Editing a minibinder against CopR

The target is the transcriptional activator protein CopR from Mesorhizobium.

Target sequence: MSNGAVLVVEDETMILLDLESALEEAGFEVVSAGNAADAMALFDADPAKFKALLSDIRLGPGPSGWEIARHVRQANITIPIVYISGDSAGQWGVEGVPNSIMITKPFFLPQVITAISTLLNQQTLLEPPTG

Starting binder sequence: SFEEEDERLWYFLRLLVRKFRKRFARRSPEAARELRRLEREIKRLGVRGVARGFRELDELIERLPREFSEEIRRDEEQLFREFREFIEARRRAQ

Folding the sequences together gives this model.
């Protein structure tokens, strides 16, 4: 497993607890935030720490998961990004960053693991396996 | 049902305690050790002991330094709010 944490942003505690547990059991290090401001502050303090973003789109007051993803991609243009949405996928085509995955609620935890792993593997396949 | 509700609360209590045990491991080994002990007790008590589990968490929160206790309390309070809304939504759907 590569070094680095998955930044998980979710304002519902029950969902966040489930996501953290599932990601940790799959072998990921997790850093979590309950809102966009905290998520961006955590990321900006050490951008190199993070290897993926998993974010709910609607996070209550303040910026949305769309803004977090754009912010993070400014520092790491290829970082894996997975969105979680309670709404239909209509906005993803306009608001979503390139090469991201969206998962609709209700979802199963393995979907999240698969999405993150898929994007991480795509990143790896684009890089030469030997230096 | 009442048993299903307690099963769900017990599940989230365990995850909440585990989350903070891990979060505090390097920041306060003492807090993490207390949370590990609580985590084991919650598992031993099972679903029928969920109310006692939350009471023991609240007692631990009162003993911890404010920095750590506020983090746990915030998440615990939000968990209860969300759980109440979940139950109310299920009643409206039935």
């Amino acid at each position: 497993m590569s070094n680095g944490a998955v930044l998980v942003v979710e304002d519902e505690t029950m969902i966040l607890l489930d996501l953290e547990s599932a990601l940790e059991e799959a072998g990921f290090e997790v850093v979590s935030a309950g809102n966009a401001a905290d998520a961006m502050a955590l990321f900006d303090a050490d951008p190199a720490k993070f290897k993926a973003l998993l974010s709910d789109i609607r996070l209550g007051p303040g910026p949305s998961g769309w803004e977090i993803a754009r912010h993070v991609r400014q520092a790491n243009i290829t970082i894996p990004i997975v969105y979680i949405s309670g709404d239909s996928a209509g906005q993803w085509g306009v608001e979503g960053v390139p090469n991201s995955i969206m998962i609709t609620k209700p979802f199963f935890l393995p979907q999240v693991i698969t999405a993150i792993s898929t994007l991480l593997n795509q990143q790896t396949l684009l890089e030469p396996p030997t230096g | 049902s009442f048993e299903e509700e307690d099963e769900r609360l017990w599940y989230f209590l365990r995850l909440l305690v585990r989350k903070f045990r891990k979060r505090f491991a390097r920041r306060s080994p003492e807090a993490a050790r207390e949370l590990r002990r609580l985590e084991r007790e919650i598992k031993r008590l099972g679903v029928r002991g969920v109310a006692r589990g939350f009471r023991e968490l609240d007692e631990l929160i009162e003993r911890l330094p404010r920095e750590f206790s506020e983090e746990i309390r915030r998440d615990e309070e939000q968990l209860f709010r969300e759980f109440r809304e979940f139950i109310e939504a299920r009643r409206r759907a039935q």

Nothing here is measured: every structure and every effect on binding is a computed prediction.

1. The first variant combines Leu15Phe and Lys19Ser in the binder's first helix. Leu15 rests against the target's Leu17 and Ser21, and Lys19 against its Leu17 and Glu20. With the starting design as the reference, predicted affinity decreases. The variant has no reliable placement on the target. A bulkier ring at 15 or lost reach at 19 could be responsible.

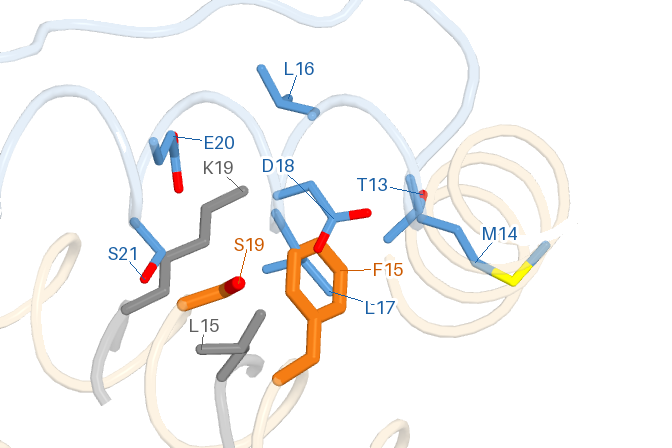
Leu15Phe and Lys19Ser on the reference pose near target Leu17, Glu20 and Ser21, with old side chains gray, new ones orange and target residues blue. Dashes in these pictures mark polar contacts in a single prediction; some don't hold up in repeat predictions, and the text doesn't count them.

2. Leu79Tyr changes a residue in the binder's fourth helix that leans on the target's Met14. The prediction is a setback. No dependable binding pose emerges, perhaps because a large ring with a polar tip fits poorly where leucine meets the greasy methionine.

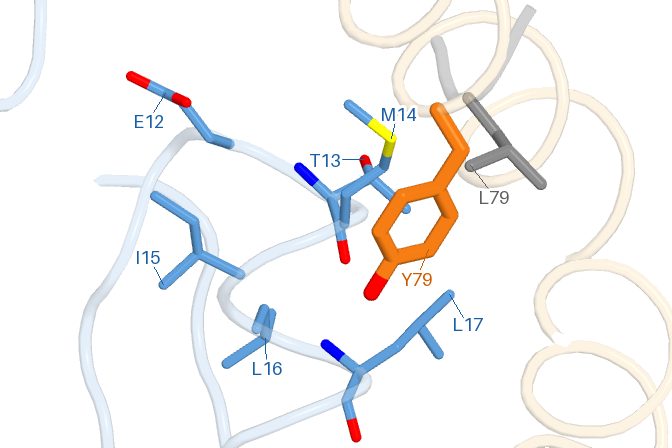
Leu79Tyr on the reference pose, near target Thr13, Met14 and Leu17.

3. Tyr11His and Arg18Lys come together in the first helix. Tyr11 touches and hydrogen-bonds to the target's Asp18, while Arg18 forms a salt bridge with its Glu25. This variant gives a predicted affinity loss, and its position on the target is uncertain. Both replacements are shorter, so either might fall short of its acidic partner.

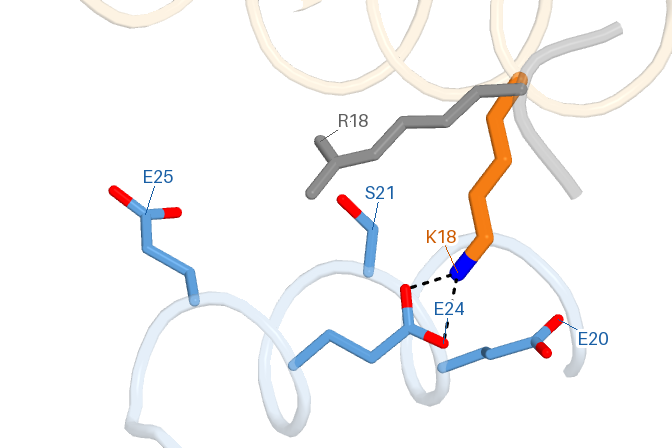
Arg18Lys beside target Ser21, Glu24 and Glu25.

4. Glu82Lys reverses a charge in the fourth helix. Glu82 lies against the target's Glu12 and Thr13 and hydrogen-bonds to the backbone of Thr13 and Met14. The edit is a loss for modelled binding, leaving no convincing pose. The carboxylate probably accepts bonds from exposed backbone NH groups at the start of the target helix. Lysine cannot do that, however attractive a positive charge looks near these acidic residues.

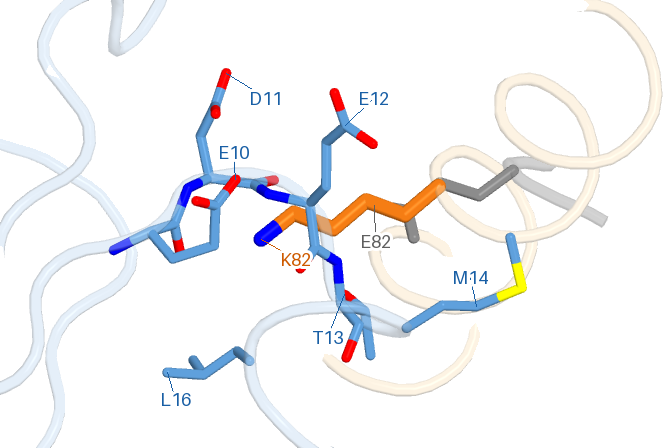
Glu82Lys on the reference pose, near target Glu12, Thr13 and Met14.

5. Leu79Gln puts a polar side chain in place of the leucine that meets the target's Met14. Computed affinity falls relative to the reference, and the binder cannot be placed with confidence. Together with the tyrosine result, this suggests that position 79 suits a compact, nonpolar residue.

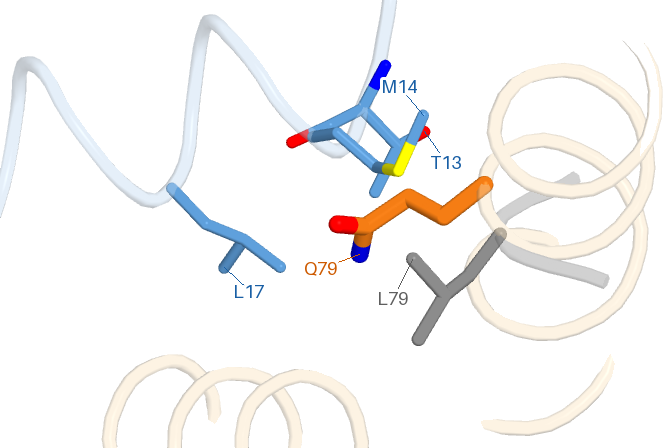
Leu79Gln on the reference pose, near target Thr13, Met14 and Leu17.

6. Next come Tyr11Lys and Phe12Tyr. Tyr11 hydrogen-bonds to the target's Asp18, and the Phe12 ring covers its Met14, Leu17 and Asp18. The prediction is an improvement, and this variant becomes the reference. Lys11 forms a salt bridge with Asp18, while Tyr12 keeps the ring contacts and adds a hydrogen bond to the same aspartate. Binder Glu82 also settles against Met14. Giving Asp18 both a countercharge and a hydroxyl partner plausibly helps, though the credit belongs to the pair.

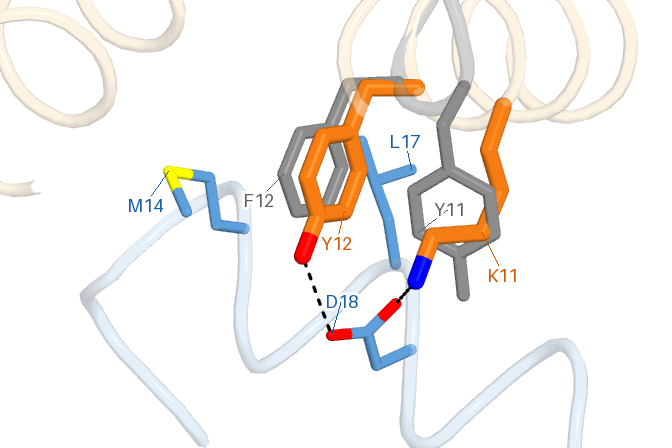
Tyr11Lys and Phe12Tyr with target Met14, Leu17 and Asp18.

7. Arg37Ala removes a long, charged side chain from the binder's second helix, where it has no lasting contact with the target. The result is a predicted affinity gain, and the edit is carried forward. Ala37 stays clear of the target too, so contacts do not explain the result. Alanine favors helices and might steady the binder's fold.

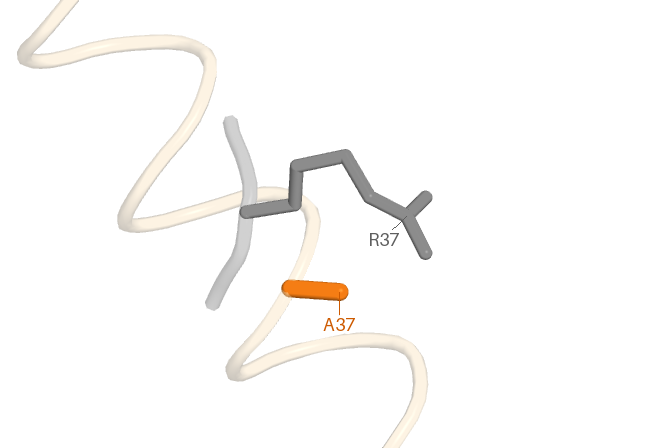
Arg37Ala, with no target residue close enough to draw.

8. Lys19His is paired with Leu57Phe. In the current reference, Lys19 lies along the target's Leu17, while Leu57, in the third helix, makes no consistent target contact. The pair is a large loss for predicted binding, and no reliable pose remains. Extra bulk at 57 might disturb the binder's own helices, but the two effects cannot be separated here.

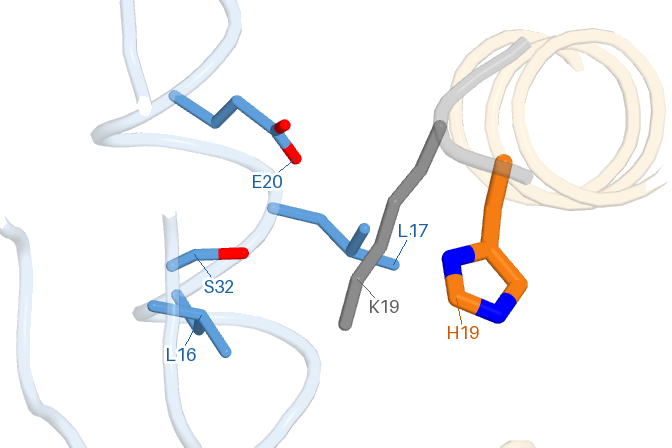
Lys19His near target Leu17, Glu20 and Ser32.

9. This variant combines Lys11Glu with Lys19His, replacing the lysines that bridge to the target's Asp18 and touch its Leu17, respectively. Modelled affinity decreases sharply, and the binder has no well-defined placement. Glu11 would set one negative charge against another at Asp18. That repulsion is a likely cause, although the edit is not tested alone.

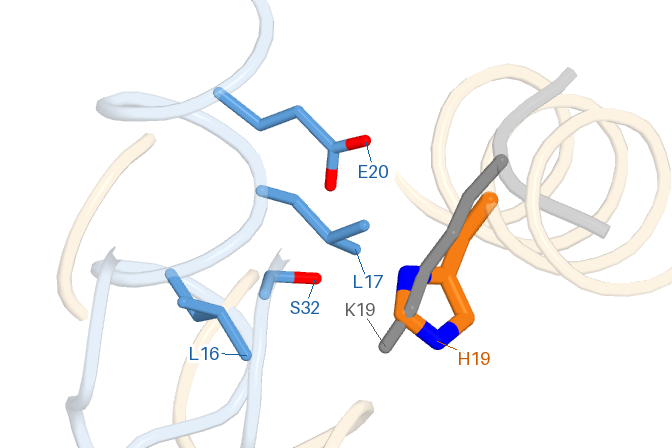
Lys19His on the reference pose, near target Leu17, Glu20 and Ser32.

10. Lys22Arg and Arg23Leu alter neighbors in the first helix. Lys22 forms a salt bridge with the target's Glu24, and Arg23 hydrogen-bonds to the backbone of Ser32 in a target strand. The prediction is a major setback, with no trustworthy pose. Leucine's side chain cannot make that hydrogen bond, and arginine at 22 keeps the charge but changes its shape. Either could matter.

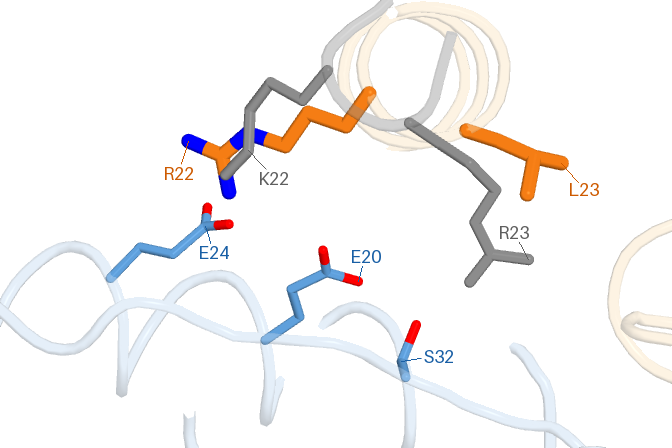
Lys22Arg and Arg23Leu on the reference pose, near target Glu20, Glu24 and Ser32.

11. Leu16His comes with Lys22Pro. The binder's Leu16 only grazes the target's Leu17, while Lys22 pairs with its Glu24. The variant shows a large predicted affinity loss, and its binding mode is unresolved. Proline removes the charge and tends to break helices, which makes it a natural suspect, but a polar histidine beside Leu17 may also cost something.

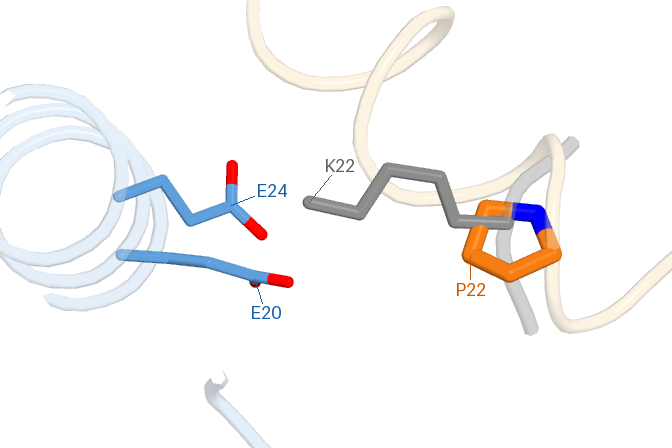
Lys22Pro on the reference pose, near target Glu20 and Glu24.

12. Leu15Phe now appears alone, replacing the leucine that sits against the target's Leu17 and Ser21. It is a heavy loss for computed binding, with no credible pose. Here the effect belongs to one edit. Both residues are hydrophobic, so the likely problem is shape: a rigid ring may not fit where the two helices meet.

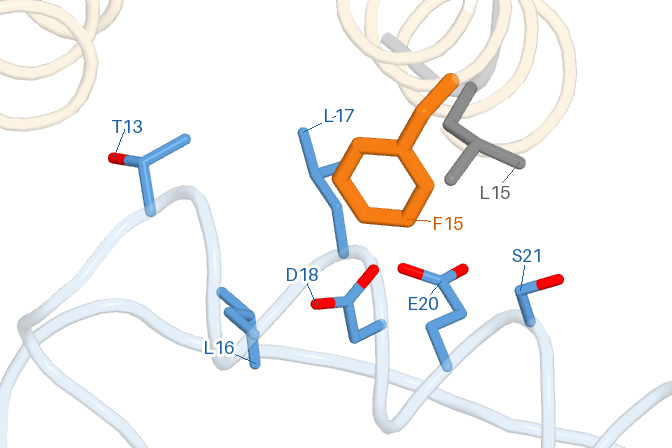
Leu15Phe on the reference pose, near target Leu17, Asp18 and Ser21.

13. Gln78Asn and Phe83Tyr both sit in the fourth helix. Gln78 hydrogen-bonds to the target's Thr13 and the backbone of its Asp11, and Phe83 touches its Met14. Predicted affinity drops steeply against the reference. Asn78 loses those bonds and merely brushes Thr13, and binder Leu79 loses its own contact with Thr13. Tyr83 still meets Met14. The contacts point toward asparagine being too short, though the added hydroxyl at 83 may contribute.

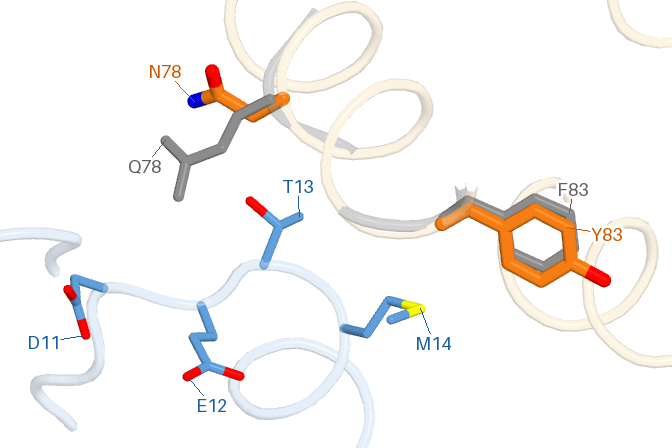
Gln78Asn and Phe83Tyr with target Asp11, Thr13 and Met14.

14. Lys19His is combined this time with Ile87Arg. Lys19 touches the target's Leu17, while Ile87, in the fourth helix, has no steady partner on the target. The prediction is an improvement, and both edits enter the reference. His19 lies against Leu17 and Glu20 and hydrogen-bonds to Glu20, while Arg87 remains off the interface. Binder Leu16 closes on Leu17, but Phe83 and Phe86 lose contact with Met14. Histidine seems suited to this mixed nonpolar and acidic patch. Its earlier losses may therefore reflect the accompanying edits, or it may need Arg87.

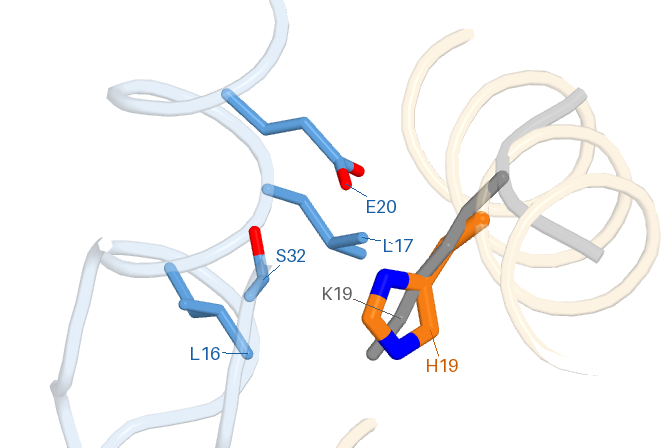
Lys19His with target Leu17, Glu20 and Ser32.

15. Arg18Lys returns alongside Glu62Arg. Arg18 now forms its salt bridge with the target's Glu24, and Glu62, in the third helix, is away from the interface. The result is a predicted affinity loss. Lys18 scarcely reaches Glu24, and Arg62 finds no target partner. The fourth helix also rearranges its contacts: Asp75 gains a hydrogen bond to target Thr13 and Gln78 meets Met14, but Gln78, Leu79 and Glu82 lose their respective links to Asp11, Thr13 and Glu12. Both variants with Lys18 fare worse, hinting that arginine's reach matters, though neither isolates it.

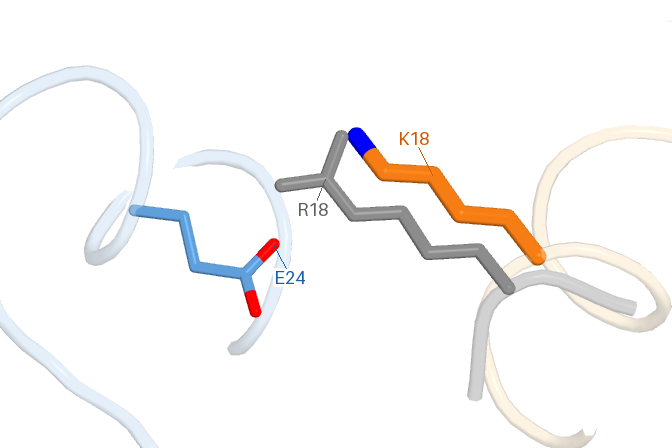
Arg18Lys beside target Glu24.

16. Arg8Glu and Leu16Phe change the first helix. Arg8 just skims the target's Met14, and the binder's Leu16 rests on its Leu17. The pair is a gain for predicted binding and becomes the reference. Glu8 has no persistent target contact, while Phe16 keeps the contact with Leu17. Binder Phe83 and Phe86 return to Met14 as Leu79 leaves it. A broader ring at 16 may seat the helices better, but either edit could drive the change.

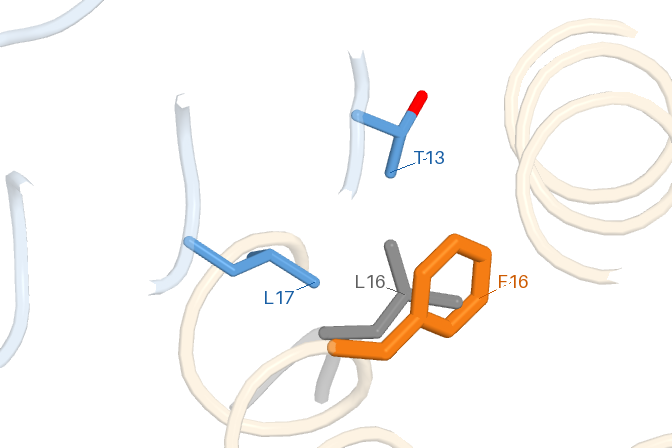
Leu16Phe with target Thr13 and Leu17.

17. Tyr12Met is paired with Leu15Asn. Tyr12 covers the target's Met14, Leu17 and Asp18 and hydrogen-bonds to Asp18, while Leu15 meets its Leu17 and Ser21. Modelled affinity decreases greatly. Met12 only grazes Leu17, Asn15 makes faint contact with Leu17, Asp18 and Ser21, and binder Lys11 loses its salt bridge. Leu79 picks up Met14 and Leu17, evidently without compensating. Together, the edits probably hollow out the center of the interface.

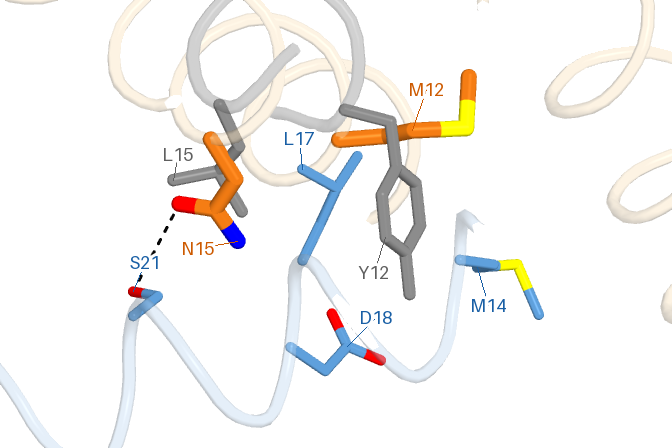
Tyr12Met and Leu15Asn with target Met14, Leu17, Asp18 and Ser21.

The best design is variant 16, which carries Arg8Glu, Tyr11Lys, Phe12Tyr, Leu16Phe, Lys19His, Arg37Ala and Ile87Arg. It is predicted to bind far better than the starting design, with a confidently modelled interface.

Final binder sequence: SFEEEDEELWKYLRLFVRHFRKRFARRSPEAARELRALEREIKRLGVRGVARGFRELDELIERLPREFSEEIRRDEEQLFREFREFREARRRAQ

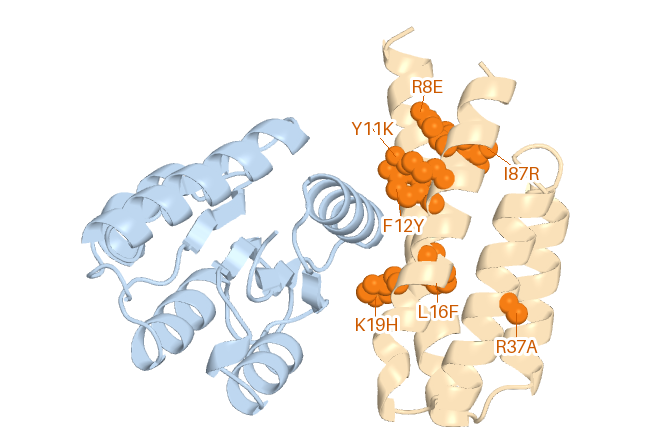
The final complex, with the target pale blue, the binder pale orange and side chains that differ from the start as orange spheres.

The predictions favor a binder that covers CopR's Met14 and Leu17 with nonpolar surface and supplies polar partners for the acidic residues nearby. In the binder's first helix, that means tyrosine at 12, leucine at 15 and a hydrophobic residue such as phenylalanine at 16 around target Leu17. Lys11 and the Tyr12 hydroxyl serve target Asp18, His19 bonds to Glu20, and Arg18 and Lys22 pair with Glu24. Lys22 also reaches the backbone of target Val30.

In the fourth helix, the predictions favor a glutamine at 78 long enough to reach the target's Asp11 backbone, a leucine at 79 beside Thr13, and a glutamate at 82 to bond with the backbone of Thr13 and Met14. Phe83 and Phe86 complete the cover over Met14.

The clearest things to avoid, each tested alone, are phenylalanine at 15, tyrosine or glutamine at 79, and lysine at 82. Paired edits also argue, less firmly, against an acid at 11, proline at 22, leucine at 23, shorter side chains at 18 and 78, and giving up the ring at 12 or the nonpolar contact at 15.